The starting design is a nanobody that sits against a mostly loop-built surface of a glutathione S-transferase from Actinomycetota.

Target sequence: MTTSTPILHITERSLWEAARARGTYEMSTRGRTLQEEGFIHCSTRAQLPRTAAFYEGVDDLVVLVVDPSRLDAPVKYEAAKPGGEEFPHVYGPIPVDAVVDVETWD

Starting nanobody: QVQLVESGGGLVRTGGSLRLSCAASGSLDGAINMKWYRQAPGLQREWIATILRDGTTNYASSVEGRFTGSRENEETVYLYLNNLEPEDTAVYYCEVRLWLTGVAYWGQGTQVTVSS

A model of the two together, with the target as the first chain:
Amino acid sequence: MTTSTPILHITERSLWEAARARGTYEMSTRGRTLQEEGFIHCSTRAQLPRTAAFYEGVDDLVVLVVDPSRLDAPVKYEAAKPGGEEFPHVYGPIPVDAVVDVETWD
Amino acid sequence: QVQLVESGGGLVRTGGSLRLSCAASGSLDGAINMKWYRQAPGLQREWIATILRDGTTNYASSVEGRFTGSRENEETVYLYLNNLEPEDTAVYYCEVRLWLTGVAYWGQGTQVTVSS
């Protein structure tokens, strides 16, 4: 089995800590829930700085390093427009044990 | 840019039903999920349903079992409101949000009034 490339999700530390207590992470970008948005927006490592720009002014951010092979939900690579850059979207909860590392975003 | 037009609102009695529709036009780049919100007078806007591209619909607990979402195509969705109660009285809005930029587009809303 080859190790899959991780996908990254930037979020507030408080949201991650709450997810750790529950066993699943169910938030999307900037306080929207998975249910409300329909998916959890993620990035590749190269894409992360662009995504992080939308969190300007938000303190105490963390980056969840997710192993896609540990997800039950589909991961779909989707572009904002035809032919555009594709971002990984997780269409379901992220189990806490799928998060293999947590990095501080400064 | 995206324009959204809601329709189908009206006055109905308690226990009645309505079908709301939302039609989008313009560039939908990145706006693949269409969402329904409502706002009663003096209250904050409440998320009620999200209709995914494939028609799968997520619901707020306040409406689950009574409201049903469906998608006709990439530009048009419906919300079937059943077993309406006076507490469902609100302006119902459709929203798409461009997930790459975070920009949200809203329709003008359609009024639903439920009388006893």

Numbering runs sequentially along each chain, without an antibody scheme. Binder N33, K35, Y37, W47, T50 and N58 hold the target's helical stretch Q35 to E37. In CDR3, binder E95 pairs with target R32, and binder W99 lies among target F39, H41, F87 and H89.

All structures and effects on binding here are computational judgments, not measurements. Each round changes the parent, the best binder so far.

## Round 1

Problem: With N58S, Y59D and R97G, would the complex be more or less stable?

Solution: Much less stable, by prediction. In the parent, N58 hydrogen-bonds to target Q35's backbone, and R97 forms a salt bridge with target E37. The variant has no reliable pose, so the cause stays open.

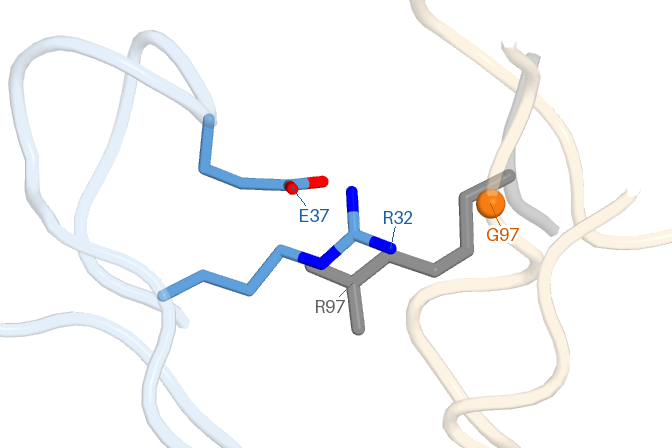
R97G near target R32 and E37, with the old side chain gray, the new orange and the target blue. Each close-up shows one of several predicted models, with close polar atoms joined by dashes; only those that persist from model to model count as bonds in the text.

## Round 2

Problem: Is R97N with T101P and G102N predicted to improve on the parent?

Solution: Yes, and it becomes the parent. Binder N97 gives up the salt bridge but removes a positive charge beside target R32, perhaps easing repulsion. Binder N102 meets target F54, while P101 makes no steady contact. Elsewhere, binder I32 gains packing and a backbone hydrogen bond with target A80.

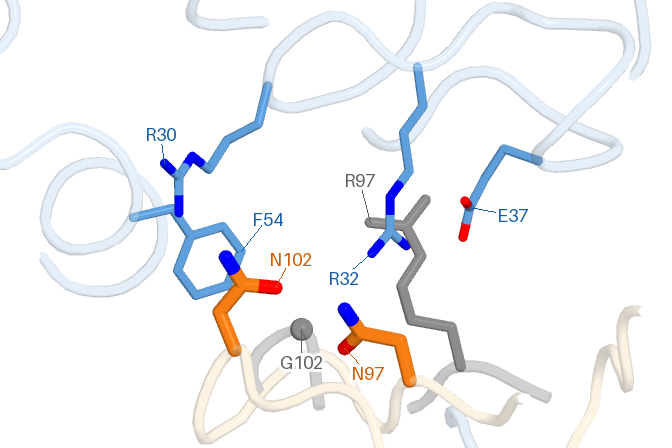
R97N and G102N beside target R30, R32, E37 and F54.

## Round 3

Problem: After I32L, K35V and L52F, how well does the nanobody bind?

Solution: Far less well, the prediction suggests. The parent's I32 rests against target F39, E78 and A80, its K35 pairs with target E37, and its L52 touches target Y91. Lost charge or altered shape could explain why no dependable pose emerges.

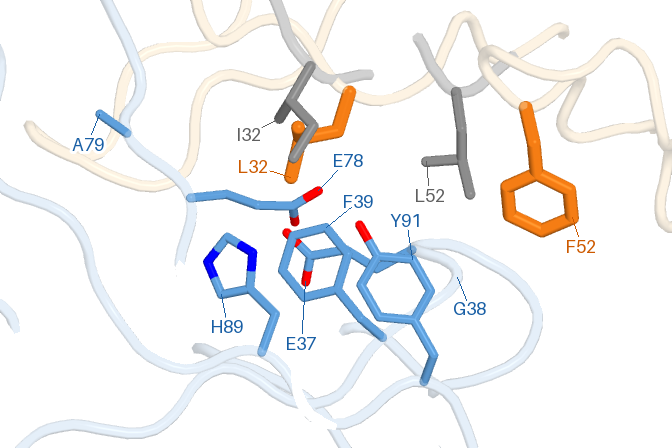
I32L and L52F near target F39, E78 and Y91.

## Round 4

Problem: Which binds more tightly, the parent or the T50K, N58E, N97F variant?

Solution: The parent, by a wide predicted margin. Its T50 and N58 hydrogen-bond to the target backbone at E36 and Q35. Longer, charged side chains may not fit there, though the variant's placement is uncertain.

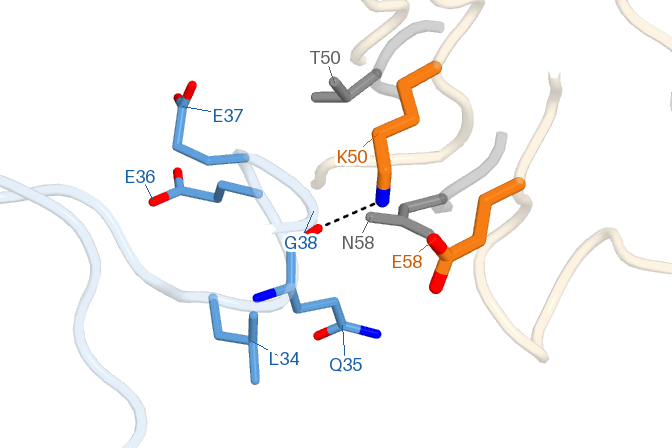
T50K and N58E along target L34 to G38.

## Round 5

Problem: Are I32F, T50K and L52N an upgrade for binding?

Solution: No, a steep predicted downgrade, without a trustworthy pose. Lysine again replaces the threonine that bonds to target E36. Phenylalanine may also crowd target F39 and A80, and polar asparagine may suit target Y91 less than leucine does.

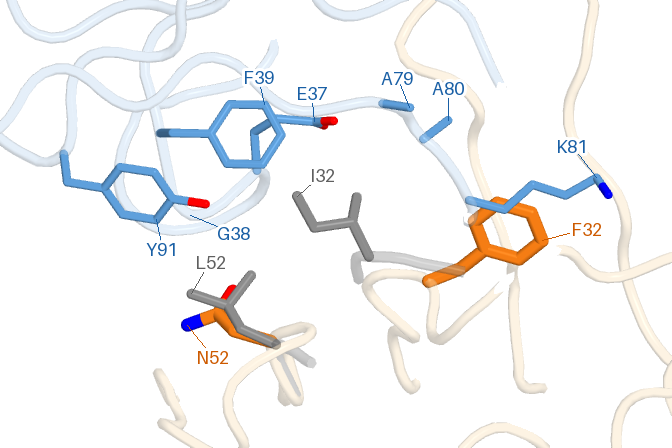
I32F and L52N, laid onto the parent's pose, near target F39, A80 and Y91.

## Round 6

Problem: Assume N33Y and L98M are introduced. Is binding predicted to drop?

Solution: Yes, sharply. The parent's N33 hydrogen-bonds to target E37, and its L98 leans on target A80 and K81. Tyrosine may be too bulky for asparagine's place, but no reliable pose shows this.

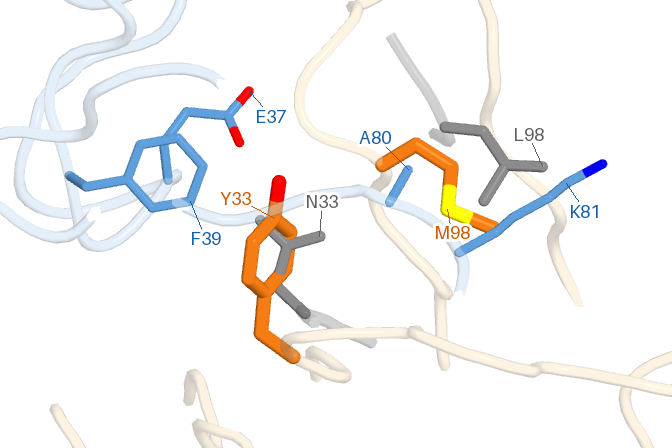
N33Y and L98M with target E37, F39, A80 and K81.

## Round 7

Problem: If N97W and L100P go in, is the complex more or less stable?

Solution: More stable, as modelled, and both carry forward. Where binder N97 only grazes target R32, tryptophan spreads across target T29, R30, R32 and E37, plausibly supplying broad contact without added charge. Binder P100 keeps leucine's partners, target F54 and F87, and may stiffen the loop. Binder W99 also gains target Y55.

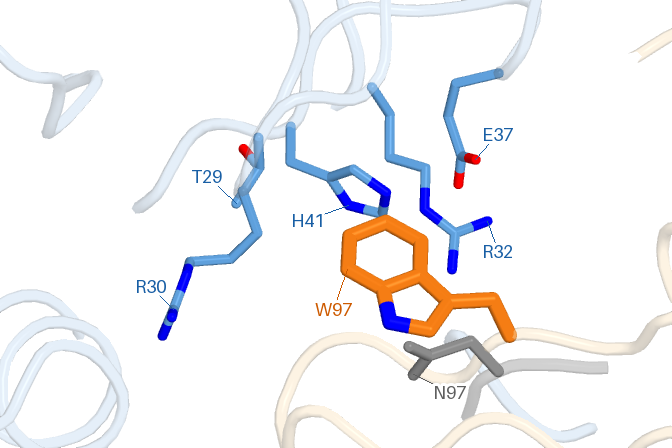
N97W among target T29, R30, R32, E37 and H41.

## Round 8

Problem: Is the S27R, R53H, P100R variant a predicted improvement?

Solution: No, a long step backward, with no settled pose. The parent's S27 brushes target K81, its R53 bonds to target A79's backbone, and its P100 sits against target F54 and F87. Arginine might repel the lysine or fit poorly against those rings.

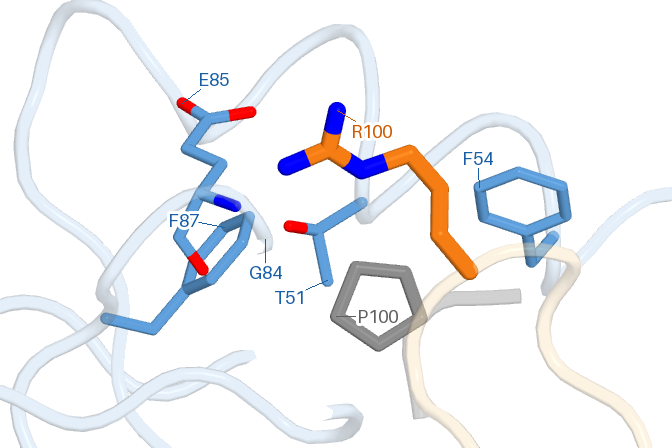
P100R, laid onto the parent's pose, near target T51, F54 and F87.

## Round 9

Problem: How well does the nanobody bind after N33Y and P100T?

Solution: It is expected to bind far less well, and cannot be placed reliably. This parent's N33 only skims target F39, so its contacts explain little. Tyrosine's bulk, or losing proline beside target F54 and F87, could be responsible.

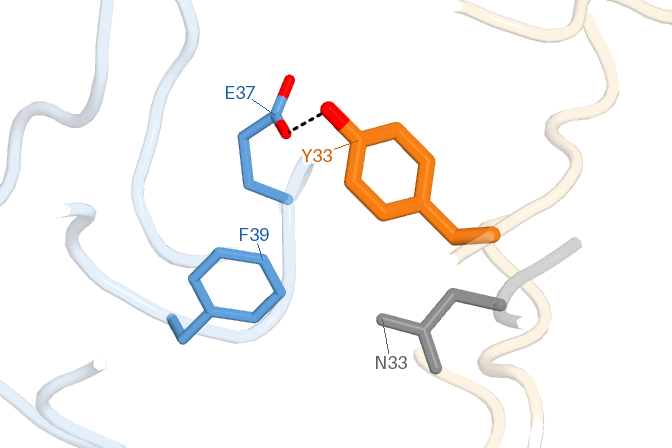
N33Y beside target E37 and F39.

## Round 10

Problem: Compare the D29E, D54S, L98V variant with the parent: which binds more tightly?

Solution: The variant is predicted to, and becomes the parent. Its V98 settles against target A80, which leucine only brushes. Binder position 29 still skims target P82, and position 54 loses a faint contact with target K76. These small shifts single out no one change.

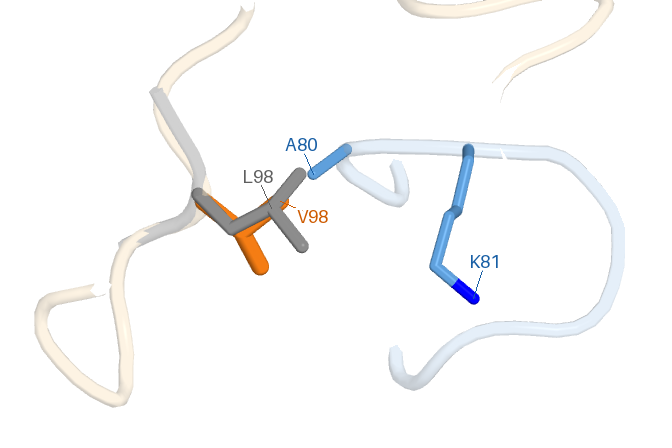
L98V beside target A80 and K81.

## Round 11

Problem: Do T50H, E95S and W97Q upgrade binding?

Solution: No, the computed downgrade is large, and the pose unresolved. The replaced residues supply a hydrogen bond to target E36, a salt bridge to target R32 and broad packing around it. Losing any could matter.

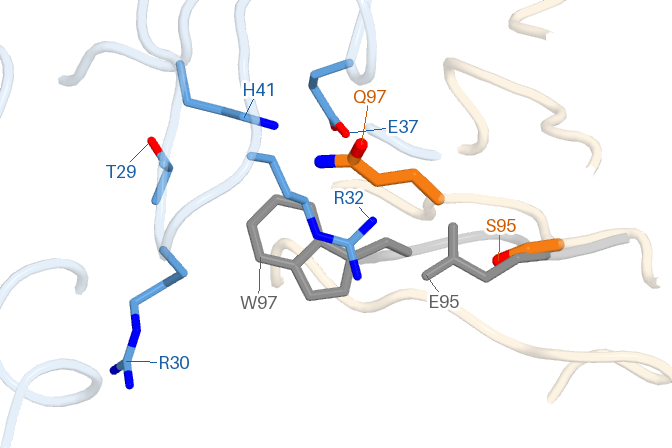
W97Q and E95S, laid onto the parent's pose, near target R30, R32 and E37.

## Round 12

Problem: Suppose K35Q, Y59Q and W99L are made. Does predicted binding fall?

Solution: Yes, steeply, leaving no credible pose. The parent's K35 pairs with target E37, and its Y59 backbone bonds to target Q35. Its W99 nestles among target T29, R30, H41, T51, F54 and Y55, a space leucine may underfill.

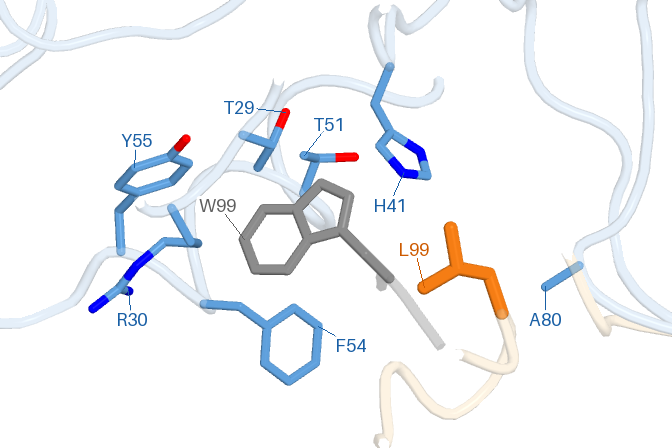
W99L, laid onto the parent's pose, among target H41, T51, F54 and Y55.

## Round 13

Problem: Would A31P and S54D make the complex more or less stable?

Solution: Far less stable, as computed. Neither position holds the target firmly, yet the pose shifts and binder I32 loses its backbone bond to target A80 and its packing against target F39 and E78. Earlier parents tolerate D54, so proline distorting CDR1 seems likelier.

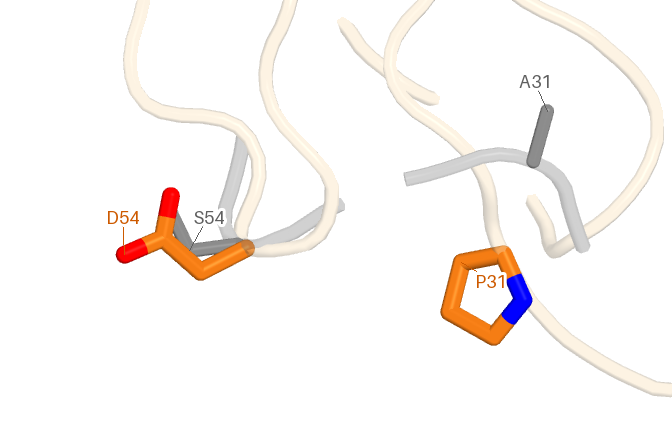
A31P and S54D, with the parent laid onto the new pose.

## Round 14

Problem: Are R53K, W97F and P101T predicted to improve on the parent?

Solution: No, they come out roughly equal, and the parent stays. Binder F97 still covers target T29, R30 and R32, binder T101 still meets target F54, and position 53 sheds only glancing contacts. A smaller aromatic ring apparently can serve at 97.

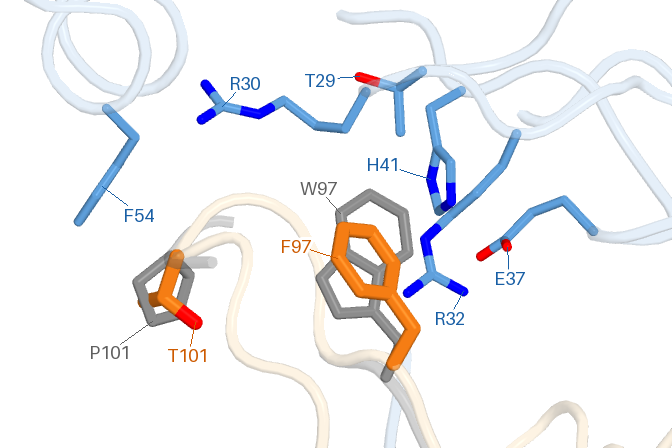
W97F and P101T near target T29, R30, R32 and F54.

## Round 15

Problem: With P100L and N102G, how well does the nanobody bind?

Solution: Less well, by prediction. Binder L100 keeps target F54 and F87, while G102 loses a light touch on target F54. Farther off, hydrogen bonds from binder I32 to target A80 and binder Y37 to target E36 disappear, perhaps because a looser CDR3 alters the seating.

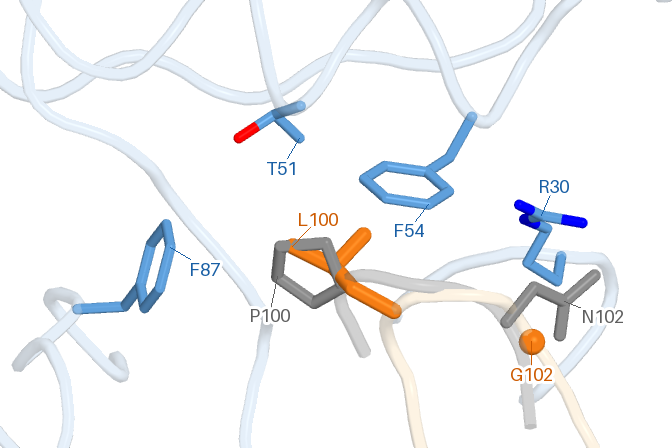
P100L and N102G with target R30, T51, F54 and F87.

## Round 16

Problem: Which holds the target more tightly, the W97R, P101S variant or the parent?

Solution: The parent, by far, in the prediction. Its W97 covers target R30 and R32, and its P101 touches target F54. Arginine between those target arginines may be repelled, but the variant's pose is uncertain and serine could contribute.

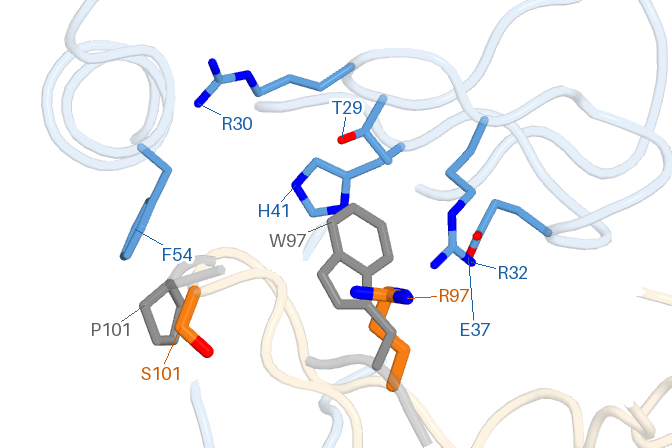
W97R and P101S near target R30, R32, E37 and F54.

## What the target wants

The best design comes from round 10 and carries D29E, D54S, R97W, L98V, L100P, T101P and G102N. It is predicted to bind far better than the start, with a confidently modelled interface.

Final nanobody: QVQLVESGGGLVRTGGSLRLSCAASGSLEGAINMKWYRQAPGLQREWIATILRSGTTNYASSVEGRFTGSRENEETVYLYLNNLEPEDTAVYYCEVWVWPPNVAYWGQGTQVTVSS

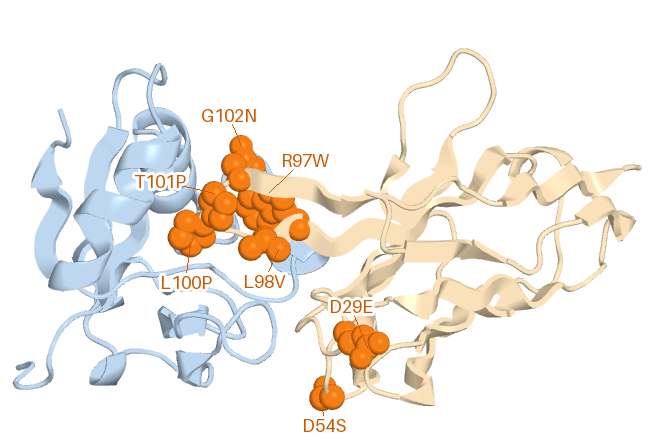
The final complex, with the target pale blue, the binder pale orange and side chains that differ from the start as orange spheres.

Because changes always come in groups, preferences at single positions are inferences. In the binder's CDR3, the predictions favor acidic E95 opposite target R32, an aromatic at 97 over target T29, R30 and R32, and compact V98 against target A80. They also favor large W99 beside target H41, F54 and Y55, and rigid P100 against target F54 and F87.

Elsewhere they favor keeping what the binder starts with: I32 and its backbone bond to target A80, positive K35 opposite target E37, and hydrophobic L52 on target Y91. Small polar N33, T50 and N58 line the target's Q35 to E37 stretch, alongside aromatic Y37 and W47, which go untested. The predictions argue against bulky or charged replacements at binder 33, 50 and 58, arginine at 97, proline at 31, and giving up proline at 100.